# Designing a minibinder against a Clostridium tetani RNA polymerase sigma factor

The target is an RNA polymerase sigma factor from Clostridium tetani, possibly a single domain of it.

Target sequence: MMLNRNKNKDKSKHFNQLVSMIWPDVVKYIFSITKNETLTEDVLQNTLIIAYKNFSKLKDIDKFKSWVFTIARRESITLIKKYKREVTIKNNIIEIIPDENFSLPEQCILREELIML

Starting binder sequence: MSVDEKIEEIAKEFIEFVRKNADDPEAIVAFINDLVNDEEFKKAIKESKGYKEIGRRIFKEHVKGEDPELKKKVRDYVLWLLGYLAIMVAEN

Here is the predicted structure of the unmutated complex.
């Protein structure tokens, strides 16, 4: 008896193949933004969950890399803001919140021009 | 054997496989695909409340003192497996 689970296996296998092609770049990209190993783990997991859930909506498979990077950037920024707020509350020490390194504009500006889902 | 002990055993096997095959990404991806399609492993992950913590601990133990480049490669594949496991858990 054939169940519809074969379709889910095919989607998972196809998604995994595409992710494996960009994997080192995704991890580097997230880490370049978060600069934090634990935060990179959280961003990566969120990015993959969001990408997988919305994979069927991606119309142009050739844009898979840029699409995942867009999700990864959004998740990185979201979790950095959350992490900074939590660290500020717990430590109450200014040196853990470096002054506005958000003045590193060039790479962030270029990446904000990526097409979003 | 408990669910968490089973996960710990598999984590050790995975990390050792990655250490020894770091320059063969096709082999590592195949290993990951076999793991995530193993019904017994899938059940263990869904029942565990600490599989991420187990994975992080086993990683730290098995790459301690290793070359930084190898440690980085092993970390990257551990993150990949954990990410896919998170998809699997969320898919229900």
């Amino acid at each position: 008896m054939m169940l519809n689970r074969n379709k889910n296996k095919d989607k998972s296998k196809h998604f995994n193949q595409l992710v494996s092609m960009i994997w080192p770049d995704v991890v580097k990209y997230i880490f370049s933004i978060t600069k934090n190993e634990t935060l990179t783990e959280d961003v990566l997991q969120n990015t993959l969950i969001i990408a997988y859930k919305n994979f069927s909506k991606l119309k142009d498979i050739d844009k898979f890399k840029s699409w995942v990077f867009t999700i990864a950037r959004r998740e990185s920024i979201t979790l950095i803001k959350k992490y900074k707020r939590e660290v500020t509350i717990k430590n109450n020490i200014i040196e853990i919140i470096p002054d506005e390194n958000f003045s590193l504009p060039e790479q962030c500006i270029l990446r904000e021009e990526l097409i979003m889902l | 054997m408990s669910v968490d002990e089973k996960i710990e055993e598999i984590a050790k096997e995975f990390i050792e496989f990655v250490r020894k095959n770091a320059d063969d990404p096709e082999a590592i991806v195949a290993f990951i695909n076999d793991l995530v399609n193993d019904e017994e492993f899938k059940k263990a992950i869904k029942e565990s409340k600490g599989y991420k913590e187990i994975g992080r601990r086993i990683f730290k133990e098995h790459v301690k003192g290793e070359d930084p480049e190898l440690k980085k490669k092993v970390r990257d594949y551990v993150l990949w497996l954990l990410g896919y496991l998170a998809i699997m858990v969320a898919e229900n």

All structures and binding outcomes described here are computed predictions, not measurements.

## Mutant 1

The edits are R to H at position 56, in the binder's helix 4, and G to N at position 83, in helix 5. Predicted binding is weaker than for the parent, here the starting design, and no reliable placement on the target emerges. In the parent, R56 forms a salt bridge with target E41, which the shorter, mostly neutral histidine is unlikely to preserve. G83 just grazes target Q45 and L48, so a side chain there may crowd the interface. Either edit could be responsible.

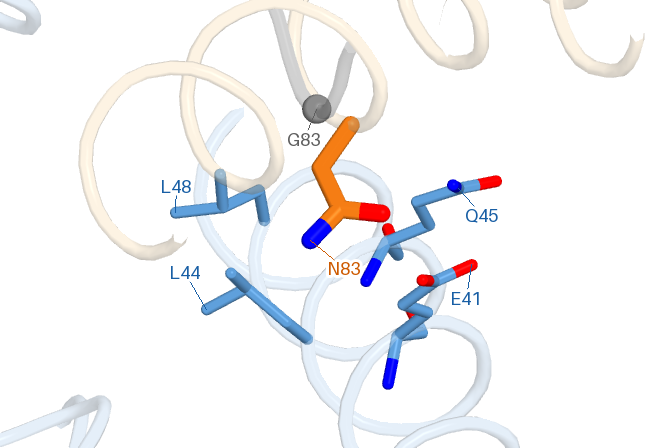
G to N at position 83, laid onto the parent's pose near target E41, L44, Q45 and L48, with the old side chain gray, the new one orange and target residues blue. Each close-up shows one of several predicted models, with close polar atoms joined by dashes; a bond that most other predictions lack is treated as absent in the text.

## Mutant 2

This mutant combines W to M at position 80, A to V at position 86 and E to D at position 91. Predicted binding is essentially unchanged, so the parent stays. W80 lies against target N16, V19 and W23, whereas methionine touches S20 and W23. V86 adds target Q45 to the existing I49 contact, and D91, in the terminal loop, hydrogen-bonds to target S12 and Y52. Meanwhile, binder D76 loses target V27. Gains and losses may simply cancel.

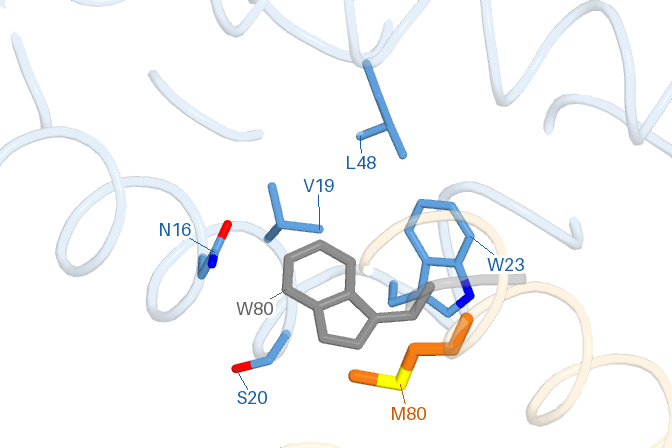
W to M at position 80, beside target N16, V19, S20 and W23.

## Mutant 3

With L to S at position 82 and I to W at position 87, both in helix 5, the mutant comes out about level in the prediction and is not kept. Serine gives up only a marginal contact with target Q45. I87 nestles against target L48, I49 and Y52, while tryptophan retains just the last two. The binder also shifts, and its D76 loses a backbone hydrogen bond to target W23. This hydrophobic patch seems to accommodate a bigger side chain without rewarding it.

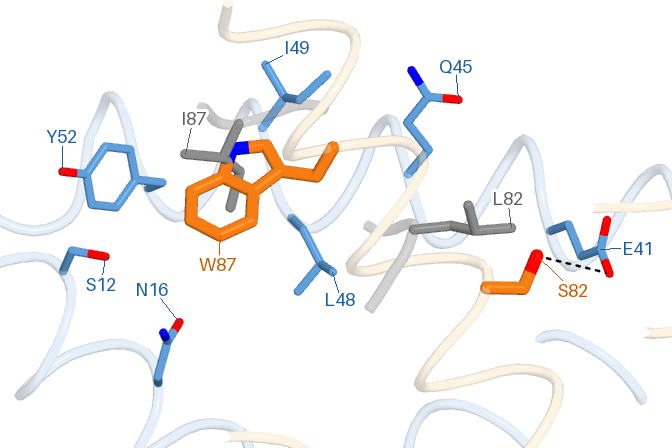
I to W at position 87 and L to S at position 82, with target Q45, L48, I49 and Y52.

## Mutant 4

The edits are W to F at position 80 and Y to Q at position 84. Predicted binding is much stronger, and this mutant becomes the parent. F80 rests against target V19, S20 and W23. One helical turn along, Y84 had leaned on target N16 and hydrogen-bonded to S12; glutamine instead hydrogen-bonds to N16, a natural pairing of two amides. Binder A90 now reaches target I49, although D76 loses V27. Two smaller side chains may let helix 5 seat better, but their contributions cannot be separated.

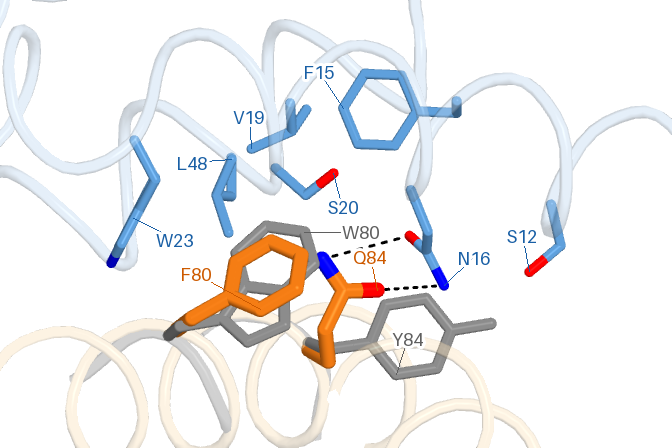
W to F at position 80 and Y to Q at position 84, facing target S12, N16, V19, S20 and W23.

## Mutant 5

Here helix 5 receives D to Y at position 76 and V to S at position 78. The mutant is a poorer predicted binder and is set aside. Y76 keeps the backbone hydrogen bond to target W23 and adds contact with V27. The pose moves, and binder R75 gains a salt bridge to target E37. These gains do not explain the decline. Position 78 has no lasting target contact either way, so serine may be weakening the binder's own helix or core.

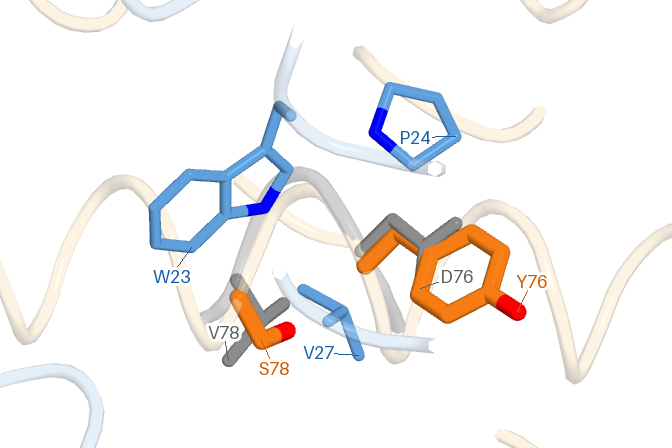
D to Y at position 76 and V to S at position 78, with target W23, P24 and V27.

## Mutant 6

The edits are N to Y at position 21, in a loop, and N to D at position 33, in helix 2. Predicted binding stays about the same, and neither is carried forward. Position 21 does not engage the target in either form. N33 hydrogen-bonds to target N16, whereas aspartate only brushes it, suggesting that this bond is not essential.

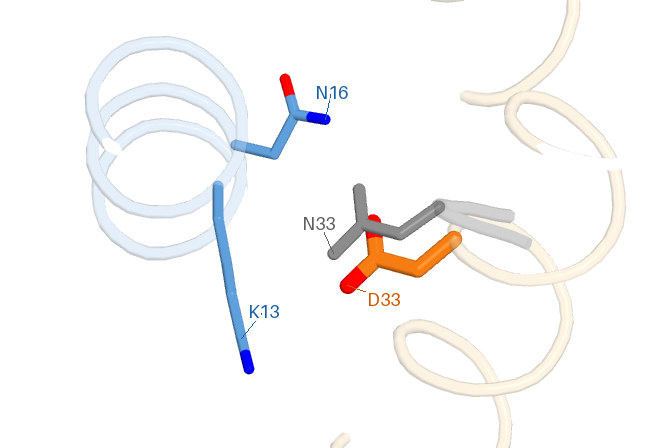
N to D at position 33, near target K13 and N16.

## Mutant 7

This mutant has R to E at position 56, L to Y at position 82 and Q to E at position 84. It comes out far behind in the prediction, with no trustworthy binding arrangement. The parent's R56 pairs with target E41, so glutamate would replace attraction with repulsion. E84 lacks the amide donor that Q84 can offer target N16, and Y82 adds bulk where leucine only skims target E41 and Q45. Charge reversal is a plausible cause, though it is not tested alone.

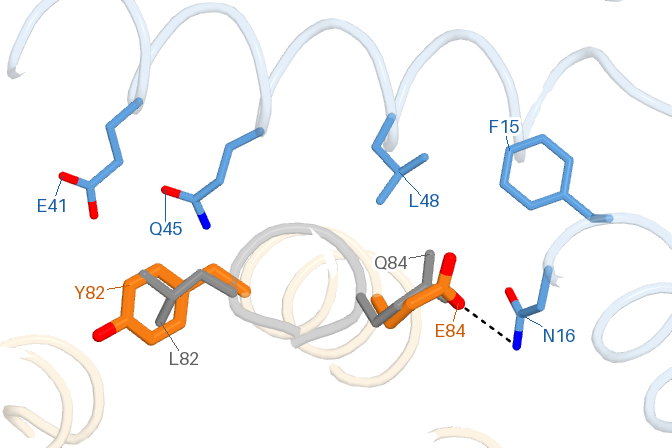
Q to E at position 84 and L to Y at position 82, with target N16, E41 and Q45.

## Mutant 8

The edits are K to F at position 52, in helix 4, and L to A at position 82. Predicted binding is greatly reduced. F52 still lies against target Q45 but cannot make lysine's hydrogen bond to it. A82 drops leucine's faint contacts, and binder A90 loses target I49. Since mutant 3 tolerated a small residue at 82, albeit in another background, suspicion falls more on the loss of lysine.

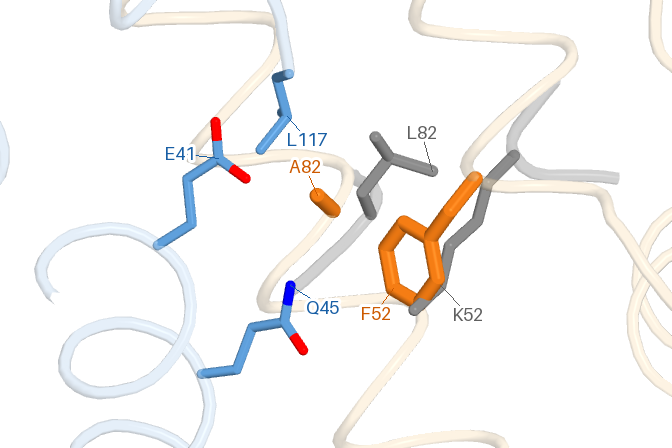
K to F at position 52 and L to A at position 82, near target E41 and Q45.

## Mutant 9

Next come N to E at position 33, F to G at position 80 and L to F at position 82. The result is a much poorer predicted binder that cannot be placed with confidence. Glycine removes the ring covering target V19, S20 and W23, and also tends to destabilize helices. That seems the likeliest cause, but E33 could disturb the bond to target N16, and F82 could crowd target E41 and Q45.

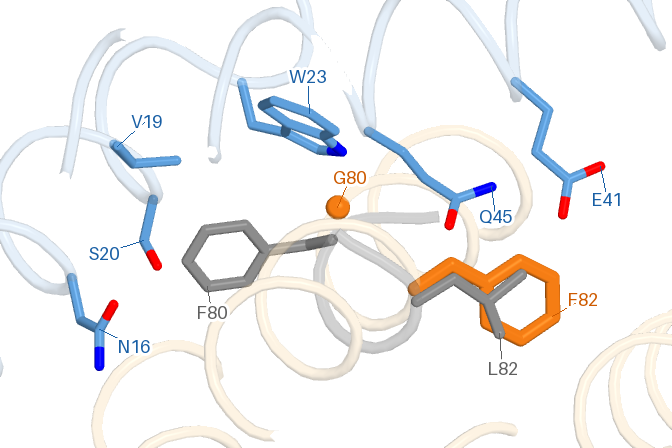
F to G at position 80 and L to F at position 82, with target V19, S20, W23, E41 and Q45.

## Mutant 10

The edits are K to E at position 60, in helix 4, and L to F at position 85, in helix 5. Predicted binding is improved, and both pass into the new parent. Neither position makes a persistent target contact before or after. The one gain is elsewhere, where binder N33 now rests against target K13. The contacts explain little here; an indirect effect on the binder's packing or charge is possible.

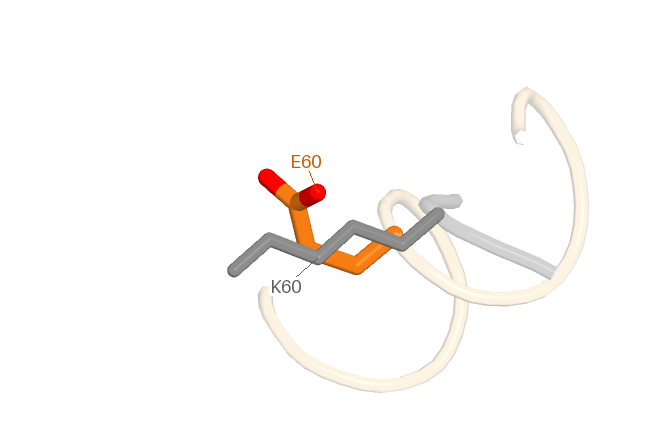
K to E at position 60, with no target residue close enough to be drawn.

## Mutant 11

This mutant combines R to K at position 19, I to V at position 58 and D to Y at position 76. Predicted binding is much weaker, so the parent stands. Y76 retains the backbone bond to target W23 and spreads over P24 and V27, which hardly accounts for a loss. Position 19, in helix 1, and position 58, in helix 4, do not engage the target, so any harm from them is probably indirect.

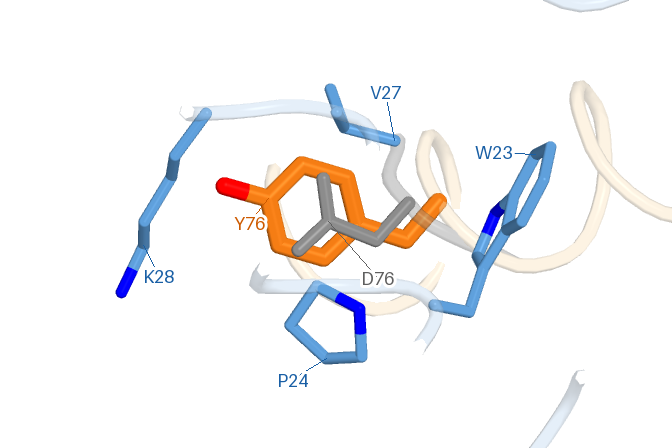
D to Y at position 76, beside target W23, P24, V27 and K28.

## Mutant 12

With D to Y at position 76 and Y to D at position 77, predicted binding is about unchanged and the parent is retained. Y76 adds target P24, V27 and K28 to the backbone bond with W23, while position 77 stays out of the interface. Binder F80 loses a contact it has with target N16 in the current parent. The broader footprint at 76 brings no net gain in this pairing.

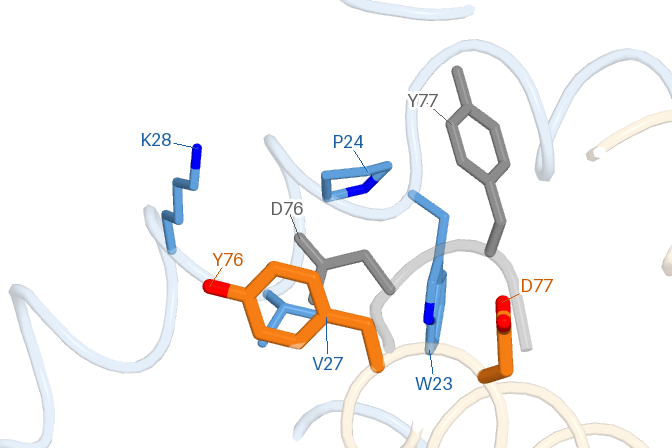
D to Y at position 76 and Y to D at position 77, with target W23, P24, V27 and K28.

## Mutant 13

The edits are K to R at position 52, F to W at position 80 and A to E at position 86. The mutant falls far behind in the prediction and finds no dependable pose. Arginine keeps the charge but changes the geometry of the group bonding to target Q45. Tryptophan restores bulk by target V19, S20 and W23, though the starting design accommodated it. Glutamate puts a charge where alanine fits against target Q45 and hydrophobic I49, perhaps the most disruptive of the three.

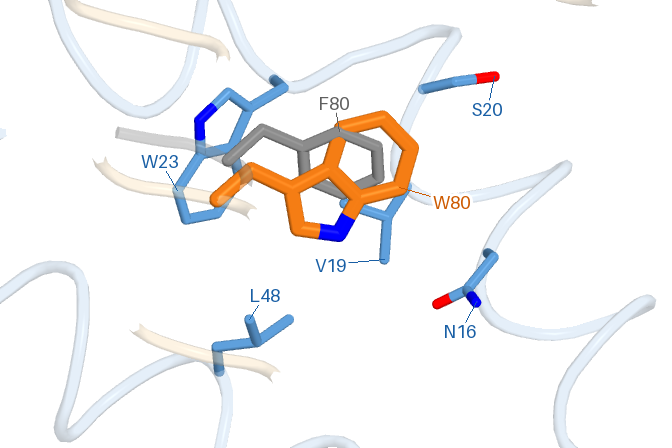
F to W at position 80, near target N16, V19, S20 and W23.

## Mutant 14

This mutant pairs R to K at position 19 with D to Y at position 76. It comes out roughly even in the prediction and is not adopted. Y76 again keeps the bond to target W23 and adds P24 and V27, with K19 uninvolved. The only difference from mutant 11 is that I58 is intact, which pins that large loss on the valine in this background. I58 may support the fold behind the interface.

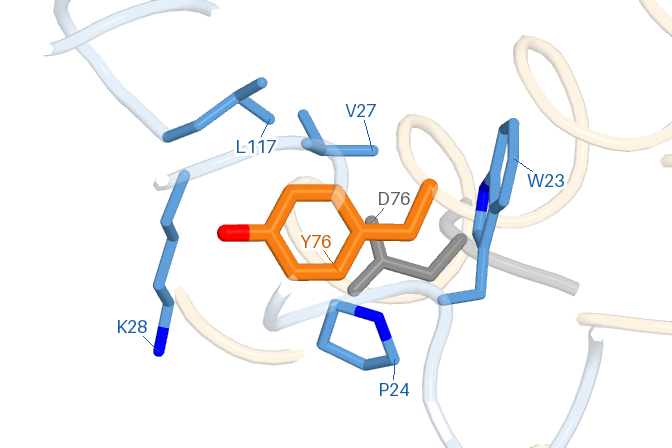
D to Y at position 76, shown with target W23, P24, V27 and K28.

## Mutant 15

The edits are R to I at position 56 and A to I at position 86. Predicted binding is sharply reduced, and the complex cannot be modelled reliably. Isoleucine cannot replace arginine's salt bridge to target E41. At 86 it may be too large for the space against target Q45 and I49, although valine was tolerated in mutant 2. Every mutant lacking R56 has lost its pose, but each also carried other edits.

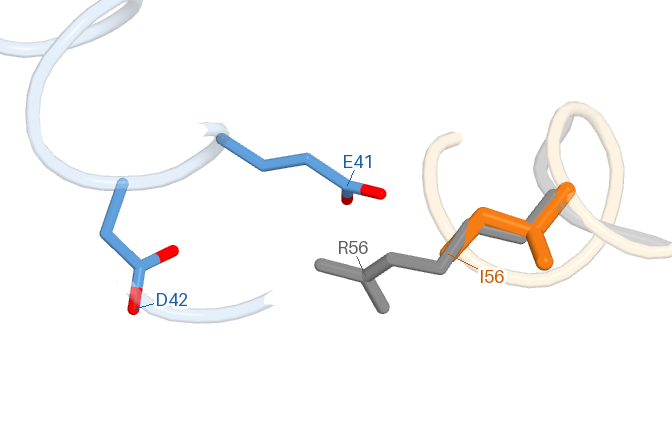
R to I at position 56, laid onto the parent's pose near target E41 and D42.

## Mutant 16

This mutant has R to K at position 19, D to Y at position 76 and Y to D at position 77. It is a better predicted binder, and all three edits are kept. Y76 holds the backbone bond to target W23 and covers P24, V27 and K28, nonpolar surface that suits a ring better than aspartate. K19 and D77 stay clear of the target, but binder R75 gains a salt bridge to target E41. Since mutants 12 and 14 were neutral, the benefit appears to depend on the combination.

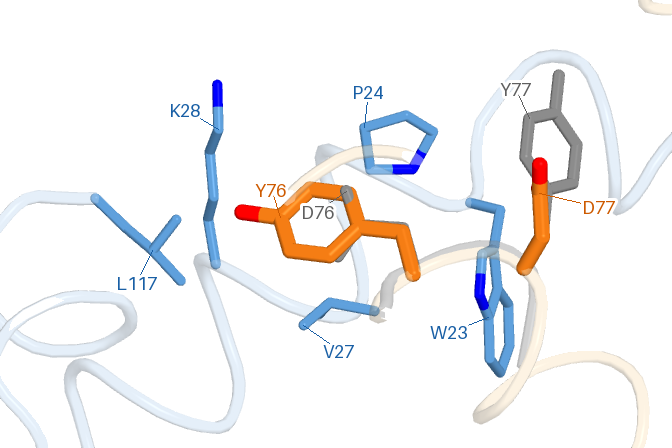
D to Y at position 76 and Y to D at position 77, next to target W23, P24, V27 and K28.

## What this target wants from a binder

The best design is mutant 16, which carries forward the edits of mutants 4 and 10. Its interface is confidently modelled, and its predicted binding is much stronger than at the start.

Final binder sequence: MSVDEKIEEIAKEFIEFVKKNADDPEAIVAFINDLVNDEEFKKAIKESKGYKEIGRRIFEEHVKGEDPELKKKVRYDVLFLLGQFAIMVAEN

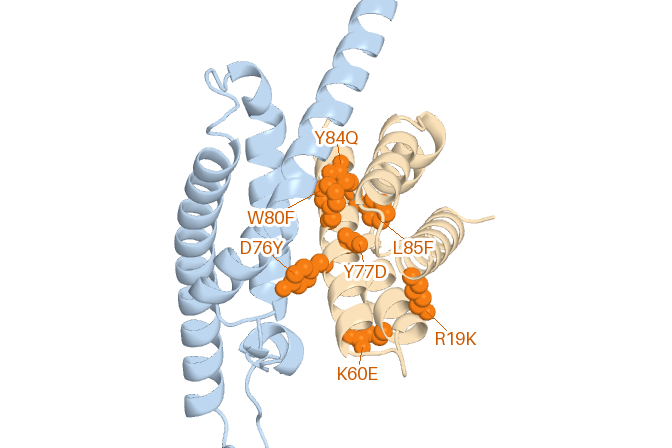
The final complex, with the target pale blue, the binder pale orange and side chains that differ from the start as orange spheres.

The predictions favor a largely hydrophobic face on binder helix 5. F80 covers target V19, S20 and W23, L79 meets target V27, E41 and L44, and I87 fits against target L48, I49 and Y52. Small A86 and A90 sit against target I49. The largest gain comes from pairing phenylalanine at 80 with a glutamine at 84 that bonds to target N16. Tyrosine at 76 extends the face over target P24, V27 and K28, but is favored only together with K19 and D77.

Beside this face, the predictions favor positive side chains opposite the target's acidic residues. Binder K52 pairs with target D42 and hydrogen-bonds to Q45, R56 pairs with target E41, and R75 with target E37 and E41. Helix 2 adds contacts with target K9, K13 and N16.

The predictions argue against replacing K52 or R56, stripping the side chain from 80, enlarging G83, placing aromatics at 82, or putting charge or much bulk at 86, though all these warnings come from combined edits. They also favor keeping I58, and possibly V78, which seem to matter without touching the target.